User: The target is the phosphate ABC transporter substrate-binding protein from Sterolibacterium sp., possibly just one domain of it, and the binder is an 81-residue minibinder.

Target sequence: MNNHHMKHFRARLALLALLGGLGLSGQVQAEEPIVLVATSRNVPLAQLTARQVADLFLGQSLGELKLRPIDSSDETLRERFYQRVAGLSANRARAVWARLVFATRQMPPLEMSPEEAAQQLLTTGDAITYLYRDRLPKGTKVLLVLP

Starting binder: SDEEIRRKLRIFKRRLQALRSNPGSAEARRTYAEVVEFMARNDNPRLRTWGRVLAALQDSDFDPSEAIEAAIVKIEHFLAQ

Structure prediction before any mutation:
């Protein structure tokens, strides 16, 4: 029996022990909260793709669509949102806007608390934001679900 | 108050302008951090939003000279309103 068989056998046993240990310790997973992208009830739009949402929040035009994006001051929520729609960290998304400072006078999405953002959906006709599912007020419209 | 905020922003703008010749210096980095923290912790949502945008440049490969100019530009835009 050559040394290659013994090396592969030892490596497989160590891998199985590691996977077994990780499996036992890691079987308890908390459900990740669902994030909803939502707008005001009367907005004539049924849905958006993740790419369209990312474009809107990163200062790109969606043609004649005139929605006002609102960012969250909840950094955990913001991080989840940008990671899922654009593959960016929350700070990387802010840095995108920093590069636009010389090219546009457009304001970045204002950062509001989740509660304030939810009120904007109810009290204006043009807001779009993201919230955890359990924080979305009644009378709004879901445009995209981010698992 | 709004007038006190504007007065502080004018002082900050002058300090940033003086640091244009040494934008990578320790003094420039400390001044930039002080300016963006003042903006990011402000109750005015426009200042807070831009302050957080500019603060994100501290953790990136963004050119220090360009960061100083961006801060000056945004302070000027706010003061013009």
């Amino acid at each position: 029996m050559n040394n290659h068989h013994m090396k592969h056998f030892r490596a497989r046993l160590a891998l199985l022990a590691l996977l077994g240990g990780l499996g036992l310790s890691g079987q308890v997973q908390a459900e990740e909260p669902i994030v909803l992208v939502a707008t005001s009830r009367n907005v004539p739009l049924a849905q958006l793709t993740a790419r369209q949402v990312a474009d809107l929040f990163l200062g790109q035009s969606l043609g004649e669509l005139k929605l006002r994006p609102i960012d969250s001051s909840d950094e955990t929520l913001r991080e989840r949102f940008y990671q899922r729609v654009a593959g960016l960290s929350a700070n990387r998304a802010r840095a995108v806007w920093a590069r636009l400072v010389f090219a546009t006078r457009q304001m970045p999405p204002l950062e509001m608390s989740p509660e304030e953002a939810a009120q904007q959906l109810l009290t204006t006709g043009d807001a779009i934001t993201y919230l955890y599912r359990d924080r979305l007020p009644k009378g709004t419209k879901v445009l995209l679900v981010l698992p | 108050s709004d007038e006190e905020i504007r007065r502080k922003l004018r002082i900050f703008k002058r300090r940033l302008q003086a640091l244009r010749s040494n934008p990578g210096s320790a003094e420039a980095r400390r001044t930039y951090a002080e300016v963006v923290e003042f903006m990011a912790r402000n109750d005015n949502p426009r200042l807070r939003t831009w302050g957080r945008v500019l603060a994100a440049l501290q953790d990136s490969d963004f050119d220090p000279s360009e960061a100083i100019e961006a801060a000056i530009v945004k302070i000027e835009h706010f003061l013009a309103q």

What is the site like?

Model: It centres on a target helix bearing Asn91, Arg94, Ala95, Ala98, Arg99, Val101 and Phe102, and the following loop, from Arg105 to Glu111. The binder meets it mainly with helices 3 and 4. All structures and outcomes here are computed, not measured.

User: Does changing the binder's Glu66 to Phe leave it better or worse at binding the target?

Model: Better, according to the prediction. On helix 4, the glutamate only grazes the target's Phe102, whereas the ring lies against Ala98, Arg99 and Phe102, probably burying more nonpolar surface. This candidate becomes the working design.

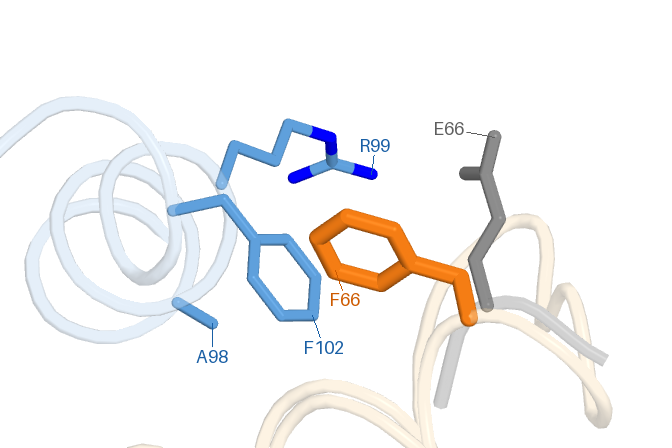
Glu66 to Phe beside Ala98, Arg99 and Phe102, with the old side chain gray, the new one orange and target residues blue. Each close-up shows one of several predicted models, with close polar atoms joined by dashes; the discussion ignores those that don't recur across predictions.

User: How would binding shift with Ser60 to Glu?

Model: It is predicted to strengthen, so Glu60 stays. This loop serine brushes the target's Arg99, and the glutamate makes no lasting target contact, leaving the gain unexplained.

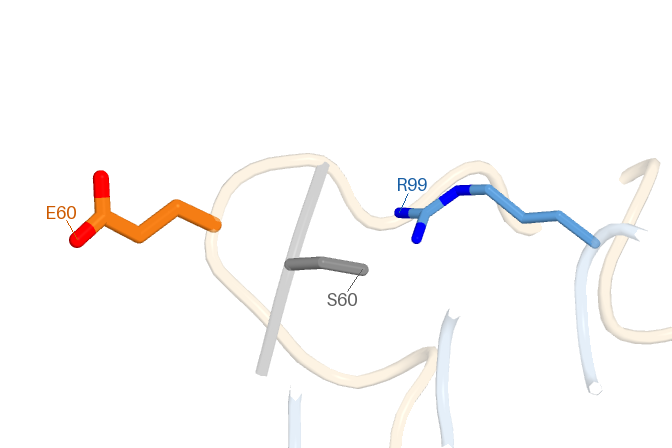
Ser60 to Glu, with the target's Arg99.

User: Is the effect of Thr49 to Ala on affinity positive, negative or null?

Model: Strongly negative, as modelled. From helix 3, threonine rests against the target's Met107, Pro108 and Leu110 and hydrogen-bonds to the Glu111 backbone. Alanine loses that bond and only skims the loop. Thr49 stays.

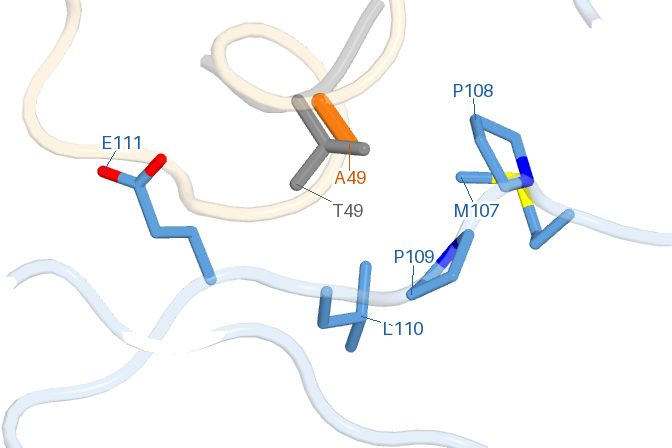
Thr49 to Ala, with the target's Met107 through Glu111.

User: Does Ala70 to Leu improve on the working design?

Model: No, predicted binding is far worse. This helix 4 alanine touches the target's Val101 and Phe102; leucine touches Ala98 and Phe102. The binder's Val53 loses the target's Trp97 and Pro108, suggesting that the bulk disturbs neighbouring packing despite new hydrogen bonds elsewhere.

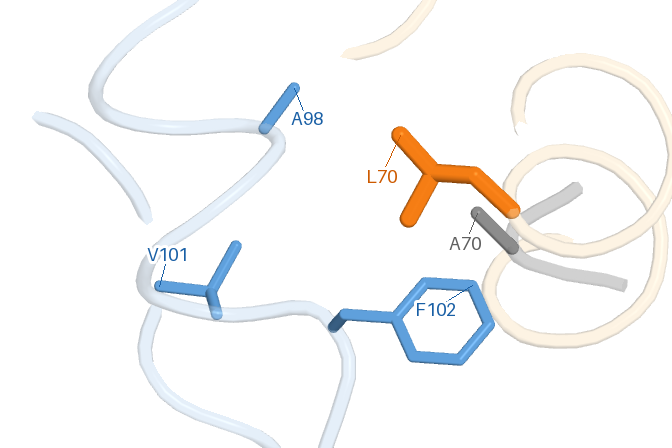
Ala70 to Leu, with the target's Ala98, Val101 and Phe102.

User: How would binding respond to Trp50 to Phe?

Model: It is predicted to weaken greatly. The helix 3 tryptophan spans the target's Val101, Met107 and Pro108. The smaller ring misses Val101, and the binder's Ala70 loses its contacts too, so phenylalanine may underfill the space.

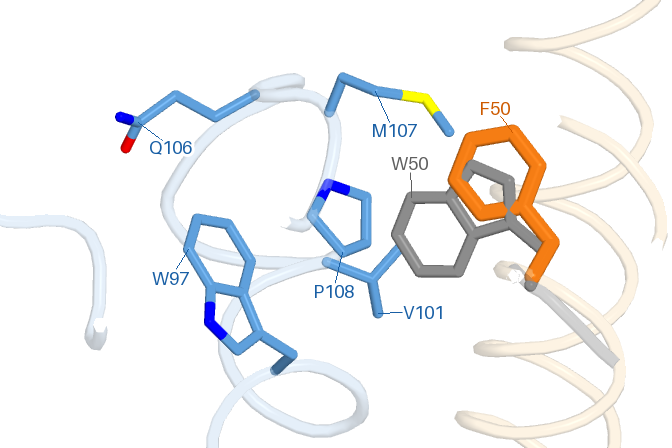
Trp50 to Phe, with target residues including Val101, Met107 and Pro108.

User: What is the effect of Phe66 to Leu?

Model: Sharply negative in the prediction. Leucine gives up the target's Ala98 and Arg99 and hardly reaches Phe102. Being hydrophobic is apparently not enough without the ring's size and shape.

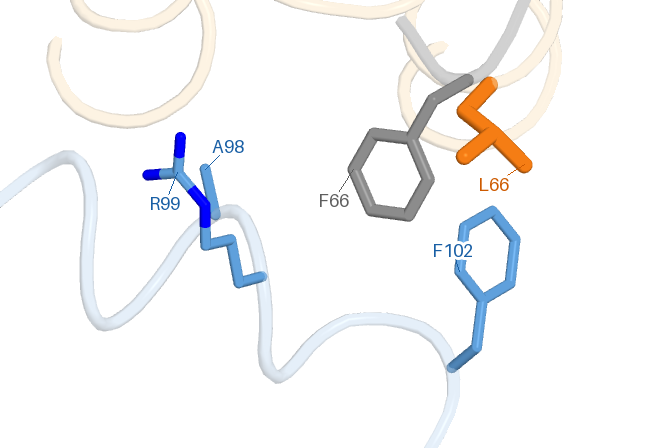
Phe66 to Leu, with the target's Ala98, Arg99 and Phe102.

User: Is the binder better or worse with Thr49 to Ser?

Model: Far worse, by prediction. No reliable bound arrangement emerges, so serine's contacts are unknown. It keeps the hydroxyl, which suggests that threonine's methyl group also matters against the target loop.

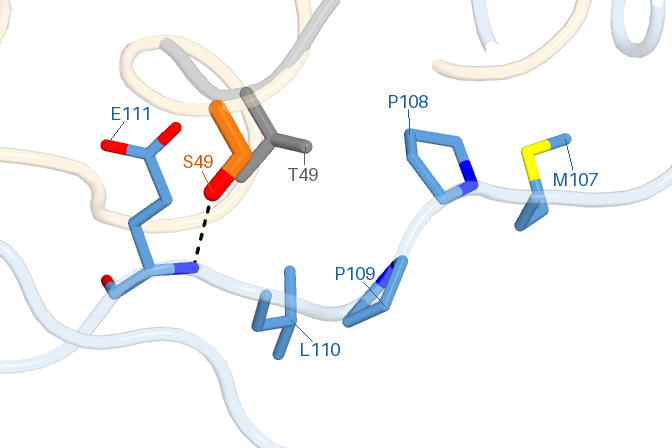
Thr49 to Ser, with the target's Met107 through Glu111.

User: How would binding shift with His77 to Phe?

Model: It is expected to weaken substantially. On helix 4, histidine leans on the target's Arg105 and hydrogen-bonds to it. Phenylalanine's ring cannot make that bond and finds no stable target contact.

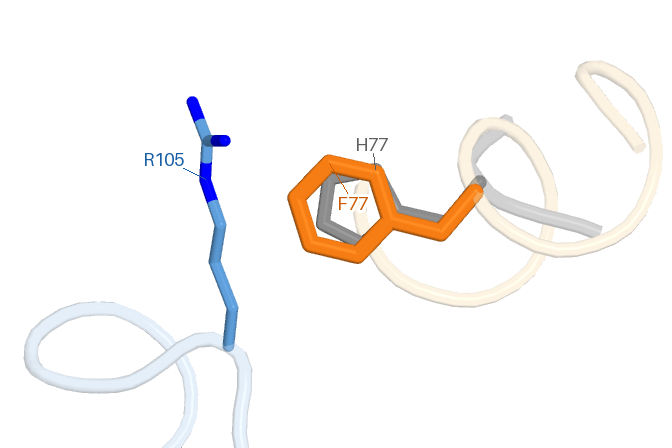
His77 to Phe, with the target's Arg105.

User: Is Leu57 to Phe positive, negative or null?

Model: Very negative for predicted affinity. The helix 3 leucine sits against the target's Ala98. The ring may be too bulky there, but the modelled complex is too uncertain to tell.

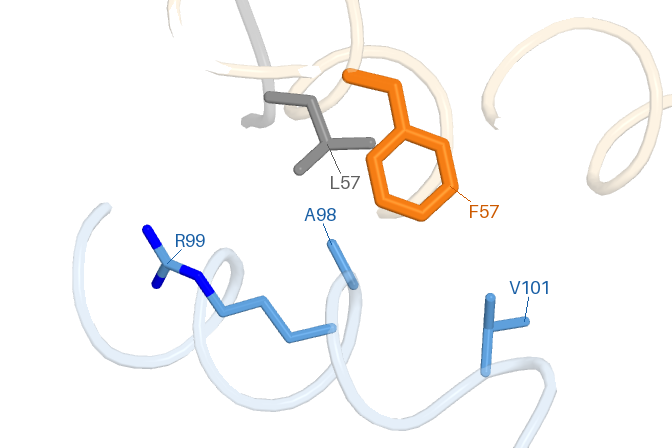
Leu57 to Phe, with the target's Ala98, Arg99 and Val101.

User: Does the binder fare better or worse with Phe66 to Gln?

Model: Worse, as computed. The flexible, polar glutamine trades the ring's hold on the target's Ala98, Arg99 and Phe102 for a glancing touch on Phe102. Phe66 remains.

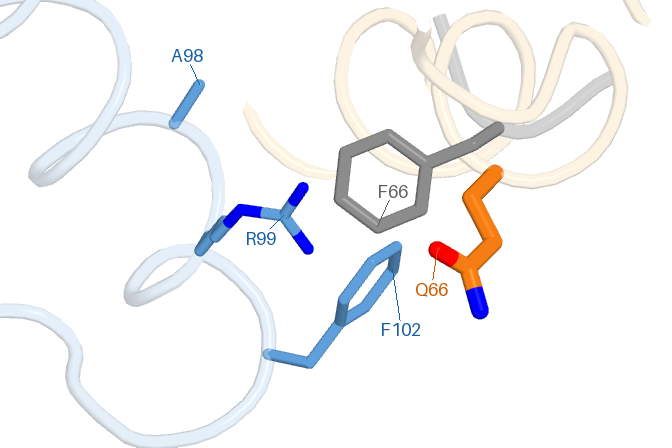
Phe66 to Gln, with the target's Ala98, Arg99 and Phe102.

User: What would Glu69 to Leu do to binding?

Model: It is expected to weaken it a great deal. Both side chains reach the target's Phe102 from helix 4. The binder's His77 stops packing against the target's Arg105, but the contacts don't clearly explain so large a loss.

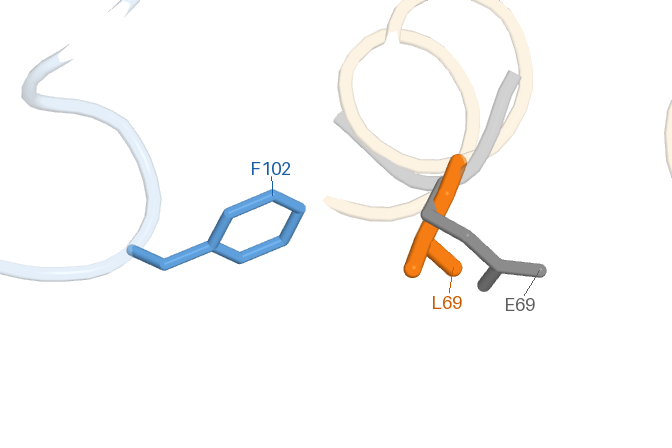
Glu69 to Leu, with the target's Phe102.

User: What effect does Phe66 to Glu have on affinity?

Model: A large negative one is predicted. The restored glutamate again just grazes the target's Phe102, leaving Ala98 and Arg99 untouched. Like leucine and glutamine, it seems unable to cover this patch.

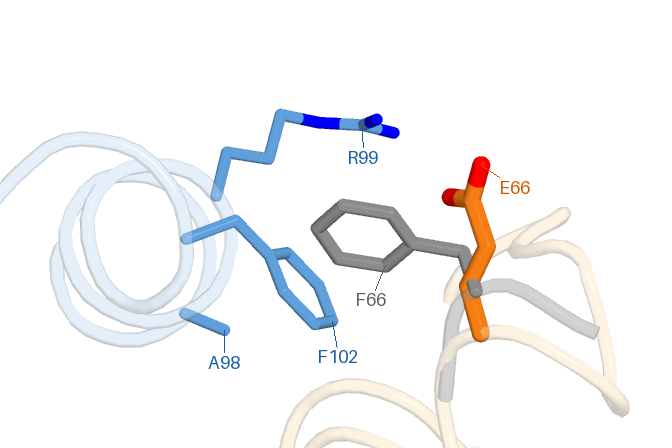
Phe66 to Glu, with the target's Ala98, Arg99 and Phe102.

User: Is Ala70 to Phe better or worse than the working design?

Model: Worse, in the model. The ring adds the target's Ala98 to Val101 and Phe102. Yet, as with leucine, the binder's Val53 loses the target's Trp97 and Pro108, and its Ala56 loses Ala95. A large residue here may displace helix 3.

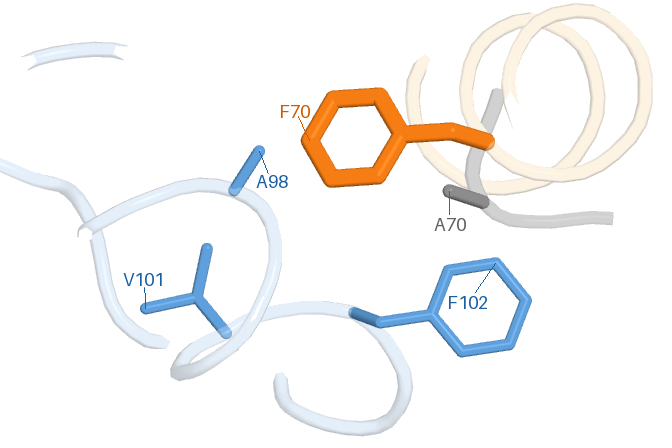
Ala70 to Phe, with the target's Ala98, Val101 and Phe102.

User: How would binding shift with Lys74 to Phe?

Model: It is predicted to strengthen greatly. From helix 4, lysine contacts only the target's Val101, while phenylalanine also reaches Met107 and Pro108. That nonpolar cluster plausibly suits a ring better than a charged chain. The binder's Thr49 loses its contacts with those two loop residues, but Leu57 gains one with the target's Ala95. Phe74 joins the working design.

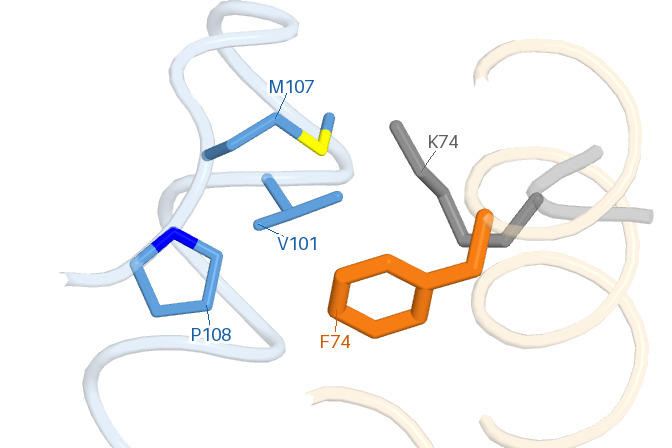
Lys74 to Phe, with the target's Val101, Met107 and Pro108.

User: Is Val73 to Ile positive, negative or null?

Model: About null, by prediction. The helix 4 valine touches the target's Val101 and Arg105, and isoleucine adds Phe102 to no evident benefit. Val73 stays.

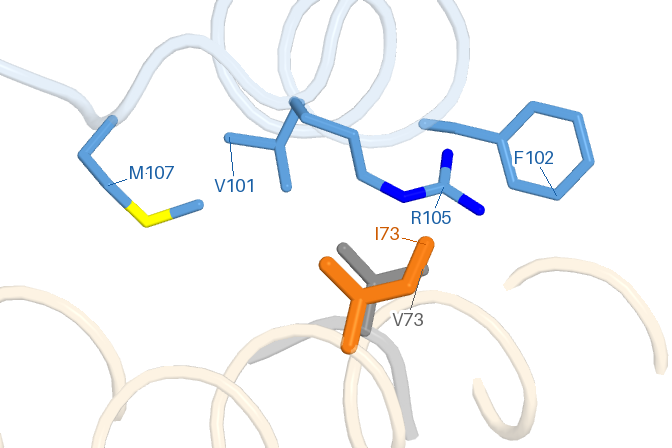
Val73 to Ile, with the target's Val101, Phe102, Arg105 and Met107.

User: With Ala70 to Val, does the candidate bind better or worse than the working design?

Model: Better, as modelled, and the substitution is carried forward. With Phe74 present, alanine has no consistent target contact, while valine reaches Ala98, though the binder's Val53 loses the target's Pro108. Valine may fill a small gap that leucine and phenylalanine overfill, although those candidates have Lys74, so the comparison is imperfect.

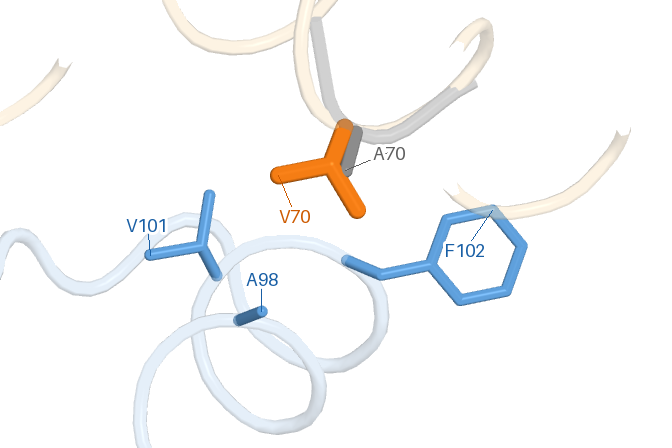
Ala70 to Val, with the target's Ala98, Val101 and Phe102.

User: How would binding respond to Arg52 to Glu?

Model: It is predicted to stay about the same. The helix 3 arginine lies along the target's Arg94 and forms a salt bridge with Glu111. Glutamate touches both but loses the bridge and approaches the target's like-charged Glu75. Perhaps the mixed charges nearby offset one another. Arg52 is retained.

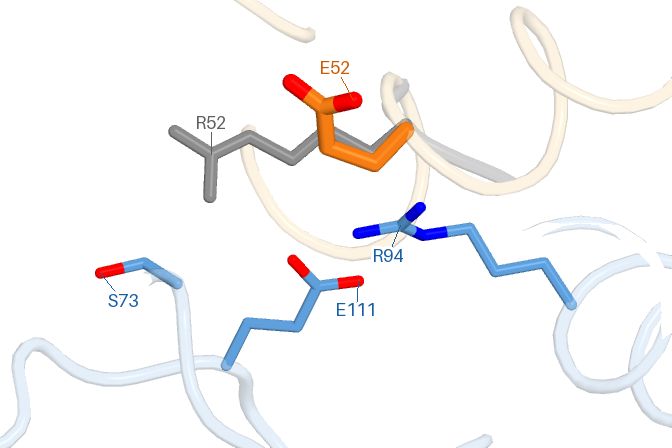
Arg52 to Glu, with the target's Ser73, Arg94 and Glu111.

User: What is the effect of Glu69 to Tyr?

Model: Essentially null for predicted affinity, so Glu69 stays. Tyrosine keeps the contact with the target's Phe102 and adds a hydrogen bond to Arg105. Given leucine's result, a polar group may be useful here.

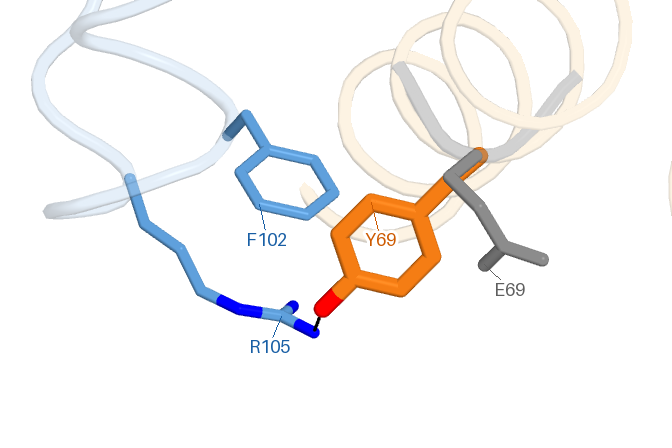
Glu69 to Tyr, with the target's Phe102 and Arg105.

User: Is the binder better or worse with Asp59 to Glu?

Model: Neither; predicted binding looks about equal. The loop aspartate scarcely meets the target's Asn91, and the longer glutamate hydrogen-bonds to it, perhaps merely replacing a bond to water. Asp59 stays.

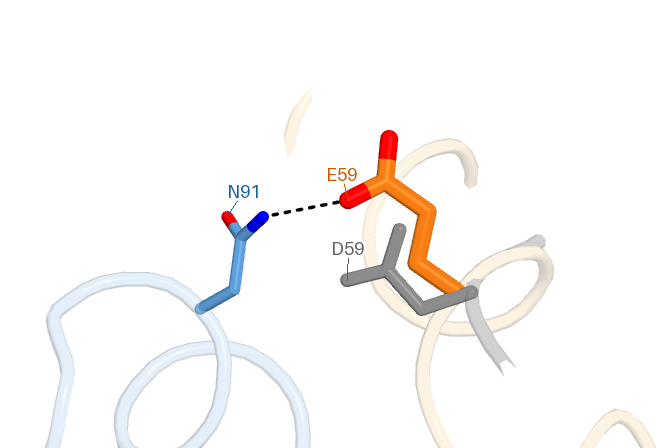
Asp59 to Glu, with the target's Asn91.

User: Which design is best overall?

Model: The one carrying Ser60 to Glu, Glu66 to Phe, Ala70 to Val and Lys74 to Phe. It is predicted to bind far better than the starting design, with a confidently modelled interface.

Final sequence: SDEEIRRKLRIFKRRLQALRSNPGSAEARRTYAEVVEFMARNDNPRLRTWGRVLAALQDEDFDPSFAIEVAIVFIEHFLAQ

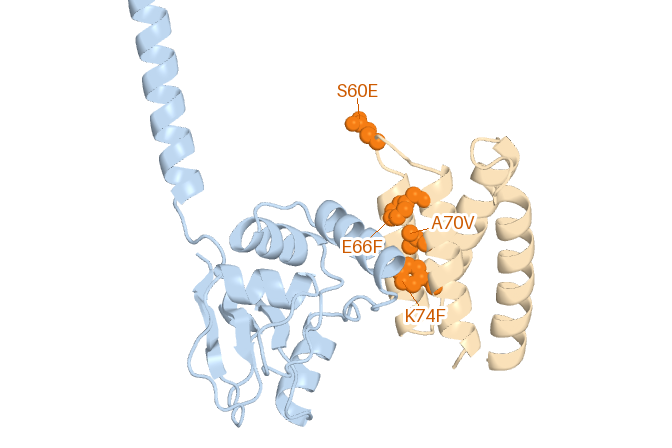
The whole final complex, with the target pale blue, the binder pale orange and side chains that differ from the start as orange spheres.

User: What does this target want from a binder?

Model: The predictions favor well-fitted nonpolar packing, with aromatic rings at three binder positions. Phe66 covers the target's Ala98, Arg99 and Phe102, Phe74 covers Val101, Met107 and Pro108, and Trp50 also meets Met107 and Pro108. Near the target's Ala98, they favor aliphatic side chains of limited size, the binder's Val70 and Leu57.

Among polar binder residues, they favor Thr49, which combines packing with a hydrogen bond to the target's Glu111 backbone, along with His77 and, for unclear reasons, Glu60. Binder positions 52, 59 and 73 tolerate the substitutions tried, and 69 accepts glutamate or tyrosine, but added contacts there bring no predicted gain.

They argue against shrinking the binder's Thr49, Trp50 or Phe66, against phenylalanine at 57, 70 or 77, and against leucine at 69 or 70.